Biochemist: The target is the ERCC4 domain-containing protein from Staphylothermus marinus, and the binder is a nanobody; both are numbered sequentially along the chains shown.
Target: MGFCDYIVSVDEYFVGVERKTPSDFANSVIDNRVFNQAYMLSIIFPRSYILIEGFMFEAQAFSNFPRRAYIGALVSLSLKTAPHGQRGSVSIISVETKSDVITFLELLNKQLEEKDFTNL
Starting nanobody: QVQLQESGGGLVQAGDSLRLSCTTSGSLSSLIFMGWFRQAPGEEREFGASIFSNGRTAYADSVKGRFTISRDNAKNTVYLQMNSLKAEDTAVYYCAAFTPGAKNKYSPQSYWGQGTQVTVSS

Modelled complex:
């Protein structure tokens, strides 16, 4: 897979979605992969998501990644991925289960079809 | 199964131009996205430029203003016009294409060419 796990397409509007487990997120912070992925998503897609499937404690338990560092990475990503000139947005969202990932994709598709994404 | 074939690479001097071509075995209209990625020796593959089925283009900051991606649907070909080439543009350039997944429409199927070498000497 080139640069994201899912693409949601409605009326030729394309949204990229990169899925990560909390452990993979933590590992990708350590080696800077997540920042490079977010950058690439922001230049390719008008709107993208990094979708974390699981709980924060999993990064600490399975990757020995402290909670403060995990939260710091979320803050850093949100500041760096805010819309900037011609770049697309990259949102970071957490869901709990694989089933929630599918639900996210289905609801994203439905809301894009309904054009329910105009700026607030 | 989509097959991709790149052409147009070569050795040029800094400041020169090259045009890369990528021809697909299938119709461009069945693709979500086509694009060019590049990889220098010892480096990770990086995004260069892309064109979506709706005509939207995107460029990495390092090439914006110098490279132009375009397509010819009749020839099932995507082009990368590379102007004002620099030594740091030296890399193997890969064409990539993405279609909707057969089993899961959200999981795209990706296809990659074998690459074409671009070398820019100073």
């Amino acid at each position: 897979m080139g640069f994201c796990d899912y693409i949601v397409s409605v009326d030729e509007y394309f949204v990229g979605v990169e899925r990560k487990t909390p452990s993979d997120f933590a590992n990708s912070v350590i080696d800077n992969r997540v920042f490079n992925q977010a950058y690439m998503l922001s230049i390719i897609f008008p709107r993208s998501y990094i979708l974390i499937e699981g709980f924060m404690f999993e990064a600490q338990a399975f990757s020995n990644f402290p909670r403060r560092a995990y939260i710091g990475a979320l803050v850093s990503l949100s500041l760096k991925t805010a819309p900037h000139g011609q770049r697309g947005s990259v949102s970071i969202i957490s869901v709990e289960t694989k089933s929630d990932v599918i639900t996210f994709l289905e609801l994203l598709n439905k809301q894009l079809e309904e054009k329910d994404f105009t700026n607030l | 199964q989509v097959q991709l074939q790149e052409s147009g690479g070569g050795l040029v001097q800094a400041g020169d131009s090259l045009r890369l071509s990528c021809t697909t075995s299938g119709s461009l209209s069945s693709l979500i996205f086509m694009g060019w990625f590049r990889q220098a020796p010892g480096e990770e593959r990086e995004f260069g430029a892309s064109i979506f089925s709706n005509g939207r283009t995107a460029y990495a900051d390092s090439v914006k203003g110098r490279f132009t991606i375009s397509r010819d649907n009749a020839k099932n070909t995507v082009y990368l016009q590379m102007n004002s080439l620099k030594a740091e543009d030296t890399a193997v350039y890969y064409c990539a294409a993405f279609t909707p997944g057969a089993k899961n429409k959200y999981s795209p199927q990706s296809y990659w060419g074998q690459g074409t070498q671009v070398t820019v000497s100073s």
Every structure, contact and binding verdict here is computed from predicted complexes, not measured. Say we engineer I32Y into CDR1, where I32 packs against the target's F14. Gain, loss, or no real change in binding?

Structural biologist: No real change is predicted. Y32 keeps the contact with F14 and adds I7 and S9, while the binder's P108 lets go of the target's M1. Tyrosine is larger but still has an aromatic face to offer F14, so the swap is probably close to even. The baseline stays as it is.

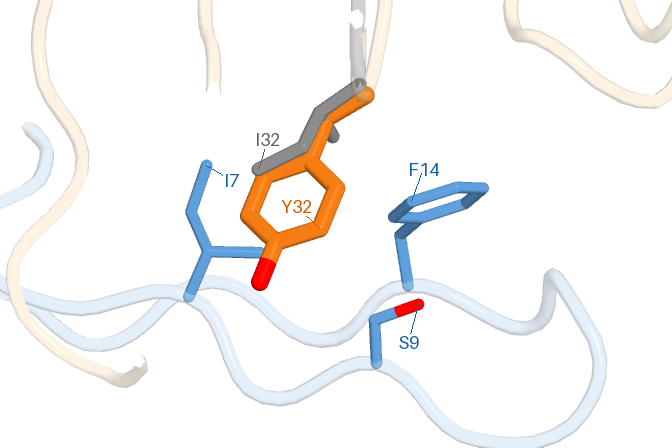
I32Y in close-up, with the old side chain in gray, the new one in orange and target residues I7, S9 and F14 in blue. The close-ups each come from a single predicted structure, whose polar contacts are dashed; some don't hold up in repeat predictions, and the text doesn't count them.

Biochemist: Next, F52R in CDR2. F52 sits against the target's F14, I44 and F45. Characterise the binding outcome.

Structural biologist: Severely impaired binding, by prediction. R52 does find partners: its side chain hydrogen-bonds to the backbone of I44 and F45 and rests on P46. But contact with F14 is gone, and N54 loses its hydrogen bond to the backbone of E12. The likely reason is that a charged side chain is a poor substitute for an aromatic one among such hydrophobic neighbours. F52 stays.

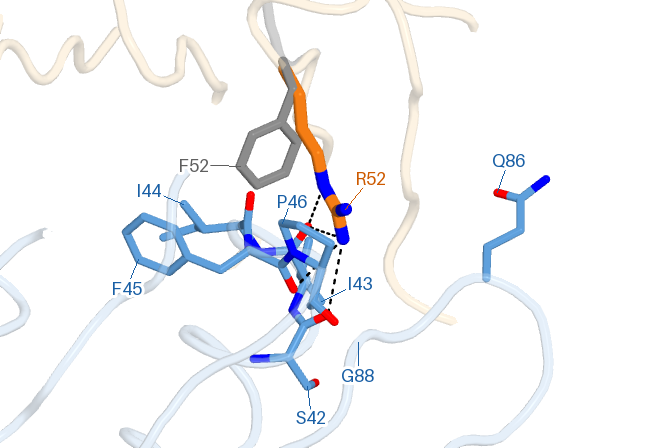
F52R in close-up, with the old binder laid onto the new pose and target residues S42, I43, I44, F45, P46, Q86 and G88 drawn.

Biochemist: Now two CDR3 mutations together, F98Y and K103S. F98 packs on the target's F3, while K103 has no lasting contact with the target. Does the pair weaken the interaction?

Structural biologist: No, the interaction is predicted to be essentially unaffected. Y98 still packs on F3, reaches G2 and gains a side-chain hydrogen bond to the backbone of F3. S103 is as idle as the lysine was. P108 loses M1, which may offset the gain, though the contacts don't settle it. Neither mutation is carried forward.

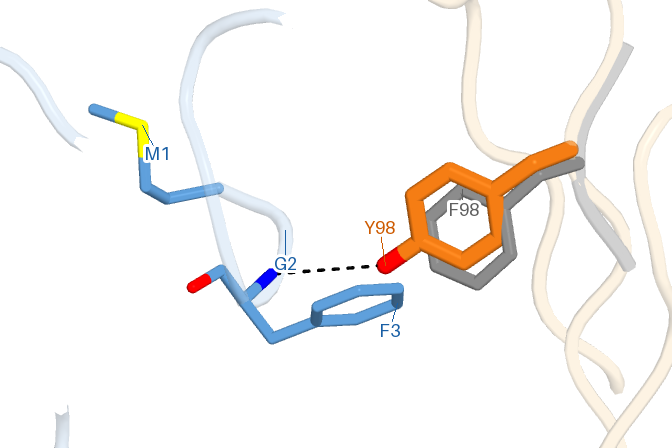
F98Y in close-up, with target residues M1, G2 and F3 drawn.

Biochemist: S110T, also in CDR3, adds one methyl group to a residue that only grazes the target's M1. Does the design lose or gain affinity relative to the baseline?

Structural biologist: Neither, according to the prediction. T110 has no stable target contact at all. Nearby, N54 picks up F14 and F98 picks up I7, while P108 loses M1. Position 110 is probably too marginal for a methyl group to matter. The baseline is unchanged.

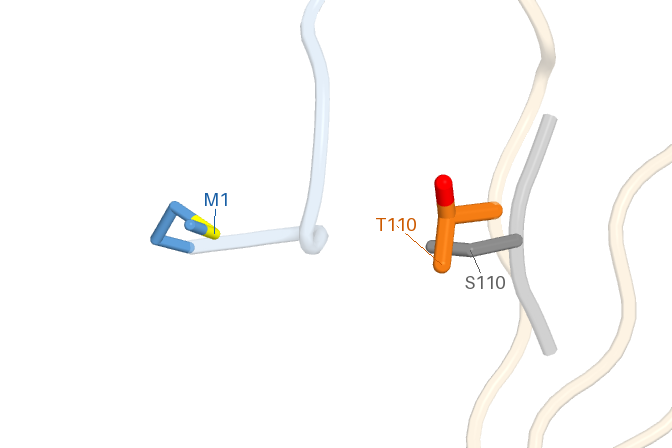
S110T in close-up, with target residue M1 drawn.

Biochemist: K105R in CDR3 swaps one positive charge for another, next to the target's I7 and N109. Is it expected to be affinity-enhancing or affinity-reducing?

Structural biologist: It is expected to be neither. R105 makes the same glancing contacts with I7 and N109 that K105 made. With the charge kept and so little contact at stake, a flat result is unsurprising. K105 remains.

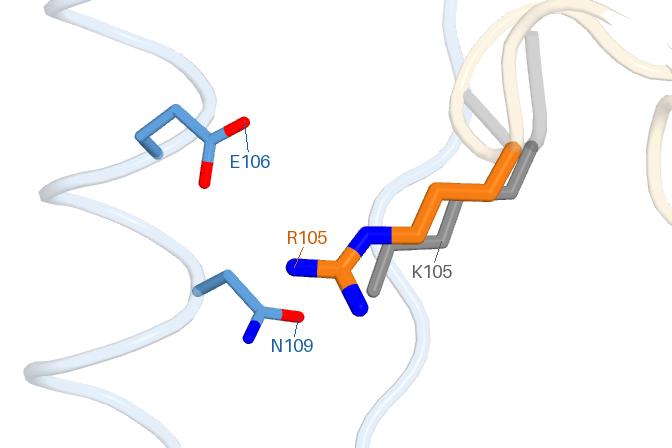
K105R in close-up, with target residues E106 and N109 drawn.

Biochemist: Back to CDR2 with F52L, which gives up the aromatic ring but stays hydrophobic. Gain, loss, or no real change?

Structural biologist: No real change is predicted. L52 still packs on F14, I44 and F45. Around it, R56 gains a hydrogen bond to the backbone of Q86, but D61 loses both its salt bridge with R87 and its backbone hydrogen bond to Y39. Leucine's nonpolar bulk seems to be enough here. The baseline keeps F52.

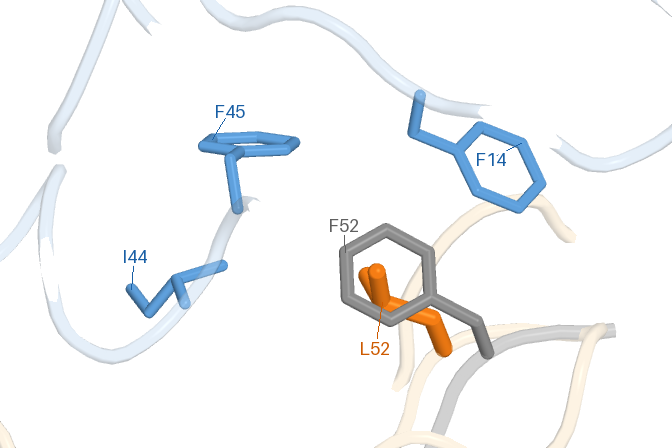
F52L in close-up, with target residues F14, I44 and F45 drawn.

Biochemist: Another pair: F33L in CDR1, where F33 packs on the target's F3, and S107A in CDR3, where S107 lightly touches D5 and Y6. Characterise the binding outcome.

Structural biologist: Improved binding is predicted. L33 still packs on F3, and A107 now packs on Y6. N54 also reaches F14, though P108 loses M1. Both new side chains are compact and nonpolar, which may suit these surfaces, but the two mutations arrive together and neither can claim the gain. Both are carried forward, so the baseline now has L33 and A107.

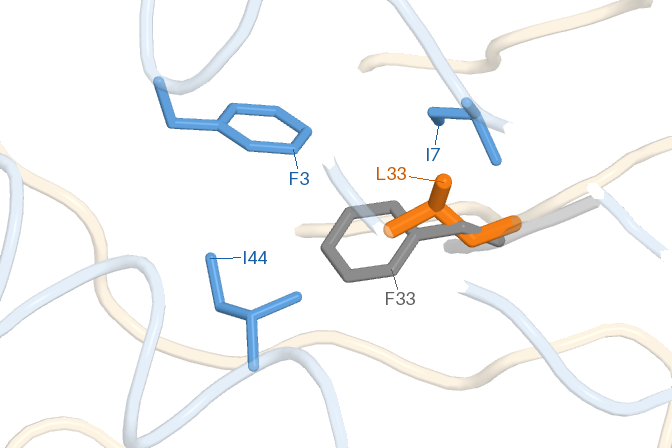
F33L in close-up, with target residues F3, I7 and I44 drawn.

Biochemist: On that baseline, A58S puts a hydroxyl in CDR2 beside the target's I43 and I44. Does it weaken the interaction?

Structural biologist: No, the interaction is predicted to hold steady. S58 turns a light touch into side-chain hydrogen bonds to the backbone of I43 and I44, yet the ranking barely moves. Perhaps those bonds merely replace ones the serine would otherwise make with water. A58 stays.

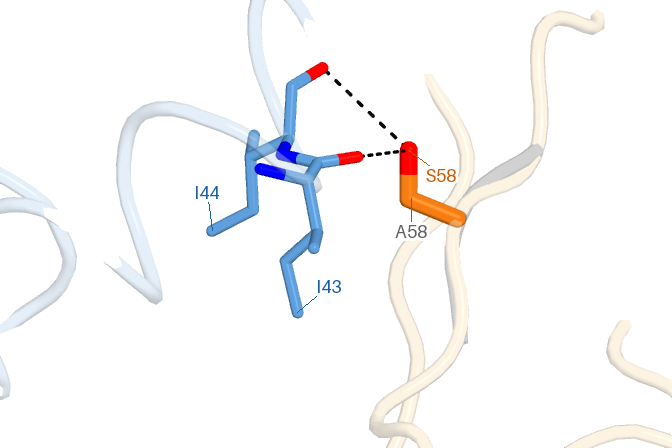
A58S in close-up, with target residues I43 and I44 drawn.

Biochemist: P108M in CDR3 replaces a rigid residue that packs on the target's Y6 and I7. Does it lose or gain affinity relative to the baseline?

Structural biologist: It gains affinity, the prediction says. M108 keeps Y6 and I7 and adds a backbone-to-backbone hydrogen bond with D5. F37 also picks up M40, Y106 picks up E106 and W112 picks up G2, against the loss of I32's contact with I7 and N54's with F14. A flexible, nonpolar side chain probably fits this hydrophobic patch well. M108 joins the baseline.

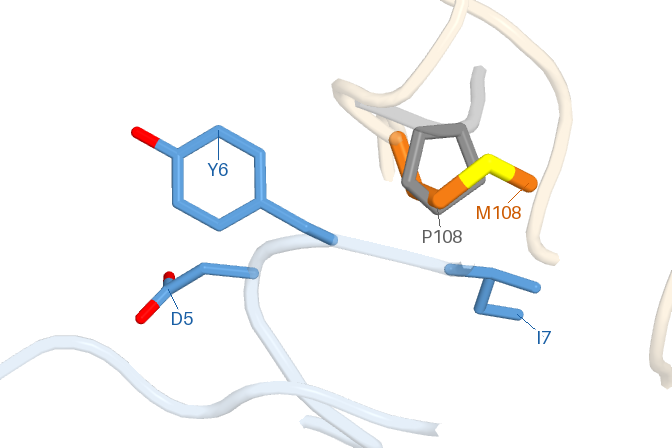
P108M in close-up, with target residues D5, Y6 and I7 drawn.

Biochemist: Next come L33S and A107Y together. L33 packs on the target's F3 and I44, and A107 on Y6. Is the pair expected to be enhancing or reducing?

Structural biologist: It is expected to be neither. S33 trades its packing for a side-chain hydrogen bond to the backbone of I44, and Y107 only skims C4, D5 and I7. The nanobody also sits differently on the target in this model, so the contacts can't be compared one for one and don't explain the result. L33 and A107 stay.

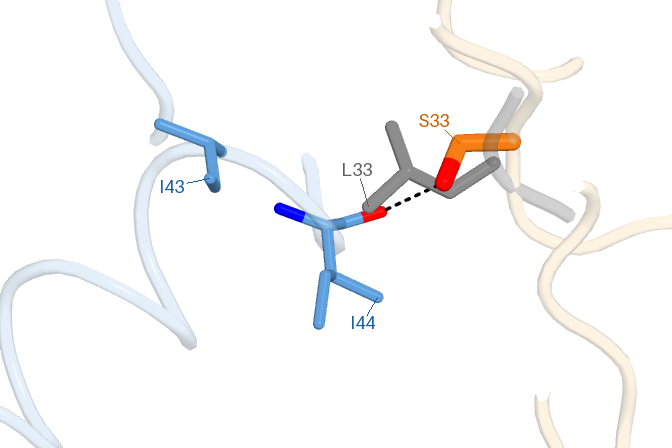
L33S in close-up, with the old binder laid onto the new pose and target residues I43 and I44 drawn.

Biochemist: Y106L in CDR3 removes a ring that touches the target's Y6, V8, L105, E106 and N109. Y106 also shares a backbone-to-backbone hydrogen bond with I7. Gain, loss, or no real change?

Structural biologist: A loss is predicted, plain but not among the largest. L106 keeps the backbone bond with I7, yet its side chain packs only on L105. Leucine is smaller and has no ring, so it probably can't cover the same ground. Y106 stays.

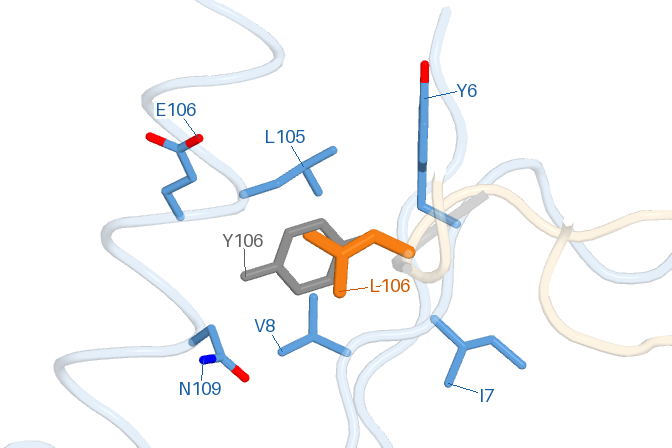
Y106L in close-up, with target residues Y6, I7, V8, L105, E106 and N109 drawn.

Biochemist: F52Y adds just a hydroxyl to the CDR2 phenylalanine. Characterise the binding outcome.

Structural biologist: Badly impaired binding, by prediction. Y52 still packs on F14 and gains a side-chain hydrogen bond to the backbone of I44, but it no longer packs on I44 or F45. Elsewhere, F37 loses M40 and M108 loses Y6. The added polarity probably costs more in this hydrophobic setting than the new bond returns. F52 stays.

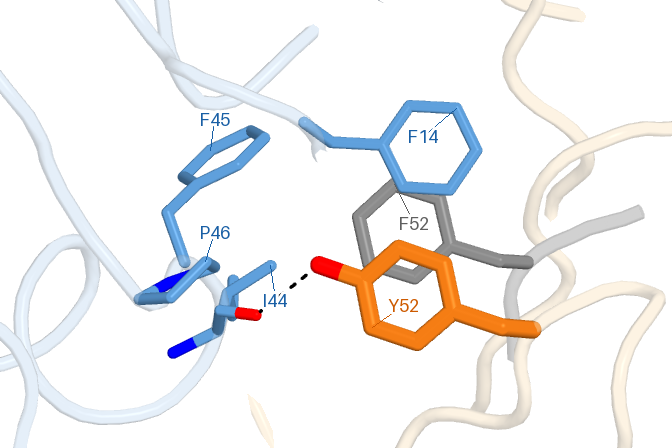
F52Y in close-up, with target residues F14, I44, F45 and P46 drawn.

Biochemist: Two neighbours in CDR3 now change at once, A107I and M108N. A107 packs on the target's Y6; M108 packs on Y6 and I7 and bonds to D5 through its backbone. Does the pair weaken the interaction?

Structural biologist: No, it is predicted to come out about level. That is hard to read from the contacts, because I107 has no firm hold on the target, N108 only brushes D5, Y6 and I7, and Y106 loses its backbone bond with I7. New packing by L33 on I7 and by F98 on D5 and Y6 may compensate. The baseline keeps A107 and M108.

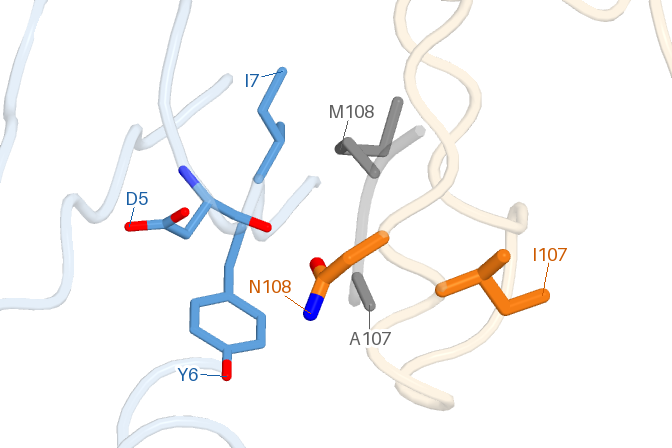
A107I and M108N in close-up, with target residues D5, Y6 and I7 drawn.

Biochemist: G35W in CDR1 comes with F52Y. G35 barely meets the target's F3. Does this design lose or gain affinity relative to the baseline?

Structural biologist: It loses a great deal of affinity in the prediction. W35 packs on F3 and I44, but Y52 again keeps F14 while swapping its packing on I44 and F45 for a hydrogen bond to the I44 backbone. F52Y alone is also predicted to be very costly, so it may account for much of this; G35W has no trial of its own. Neither is kept.

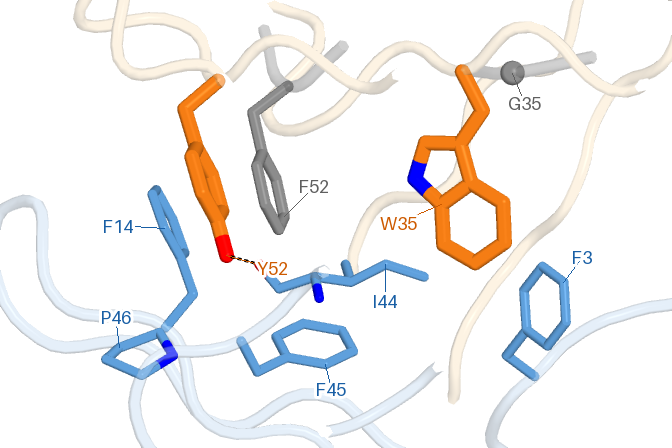
G35W and F52Y in close-up, with target residues F3, F14, I44, F45 and P46 drawn.

Biochemist: F98Y returns, this time with A107S. F98 packs on the target's F3 and C4, and A107 on Y6. Is the pair expected to be enhancing or reducing?

Structural biologist: It is expected to be enhancing. Y98 packs on G2 and F3 and hydrogen-bonds through its side chain to the F3 backbone, while S107 still packs on Y6. I32 and L33 both gain I7, and R45 gains a hydrogen bond to the backbone of M1. Tyrosine's mix of ring and hydroxyl may suit this spot, but the pair shares the credit. Y98 and S107 enter the baseline.

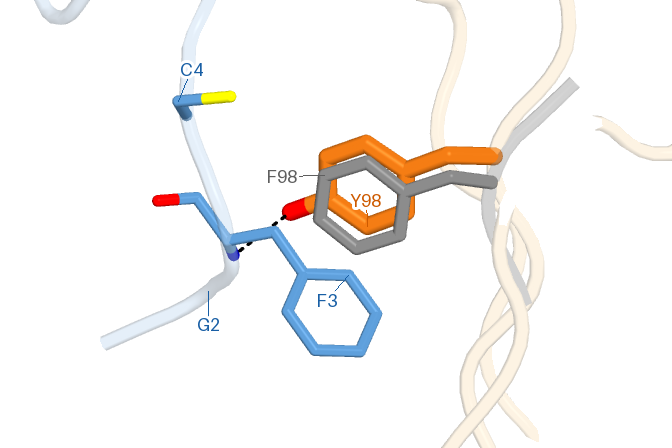
F98Y in close-up, with target residues G2, F3 and C4 drawn.

Biochemist: On this new baseline, try F52L once more. Gain, loss, or no real change?

Structural biologist: No real change is predicted. L52 packs on F14 but not on I44 or F45, and D61 again loses its salt bridge with R87 and its backbone bond to Y39. A58 gains I43. Staying nonpolar is probably what makes leucine tolerable. F52 remains.

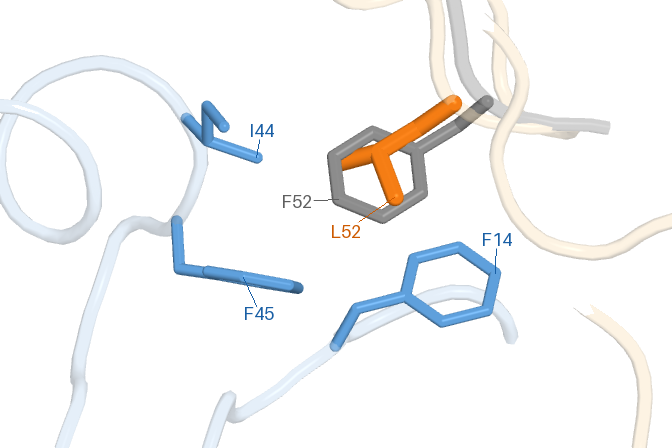
F52L in close-up on the later baseline, with target residues F14, I44 and F45 drawn.

Biochemist: And M108Y in CDR3, where M108 packs on the target's D5, Y6 and I7 and holds the backbone bond with D5? Characterise the outcome.

Structural biologist: Severely impaired binding, by prediction. Y108 packs only on I7, and the backbone bond with D5 is gone. R45 loses its bond to M1, and N54 loses F14. Y98 gains contact with C4, but that doesn't make up the difference. A bulky, rigid ring probably can't settle where the flexible methionine did. M108 stays.

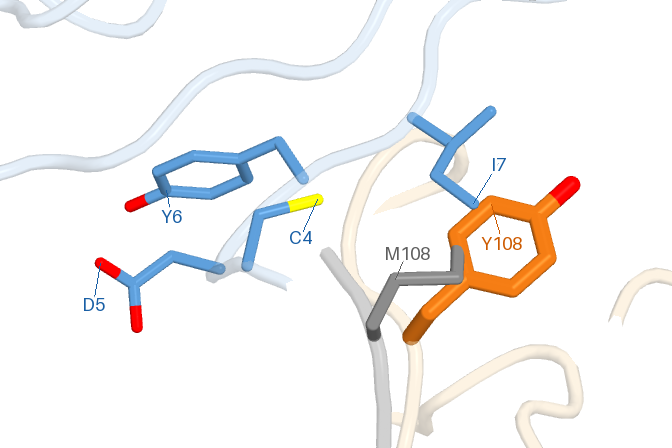
M108Y in close-up, with target residues C4, D5, Y6 and I7 drawn.

Biochemist: Which sequence is the overall best, then?

Structural biologist: The baseline with F33L, F98Y and P108M, predicted to be far better than the start. Position 107 is serine again, as it was at the outset.
Best design: QVQLQESGGGLVQAGDSLRLSCTTSGSLSSLILMGWFRQAPGEEREFGASIFSNGRTAYADSVKGRFTISRDNAKNTVYLQMNSLKAEDTAVYYCAAYTPGAKNKYSMQSYWGQGTQVTVSS

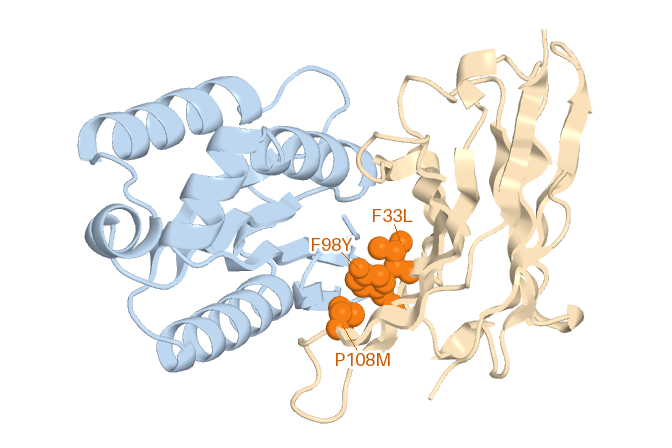
The whole final complex, with the target in pale blue, the binder in pale orange and the side chains that differ from the start as orange spheres.

Biochemist: What does this target want from a binder?

Structural biologist: The predictions favor a hydrophobic side chain at 52, facing F14, I44 and F45. Phenylalanine or leucine serves; arginine is very costly, and so is tyrosine, even with a hydrogen bond to show for it. At 106 they favor tyrosine, whose ring spans Y6, V8, L105, E106 and N109.

At 108 they favor methionine, flexible and nonpolar, over proline, and strongly over tyrosine. Asparagine was only tried alongside A107I, so its level result is less clear.

Other lessons are softer. Leucine at 33 and tyrosine at 98 each arrive in a winning pair, yet F98Y with K103S changes nothing, so its value may depend on its surroundings. At 107, alanine and serine both appear in improved designs, while tyrosine and isoleucine bring no gain in their pairs. Positions 32, 58, 105 and 110 tolerate the single changes tried, so they look like poor places to seek large gains.

What to avoid is charge or added polarity at 52, and trusting a new hydrogen bond to repay lost hydrophobic packing.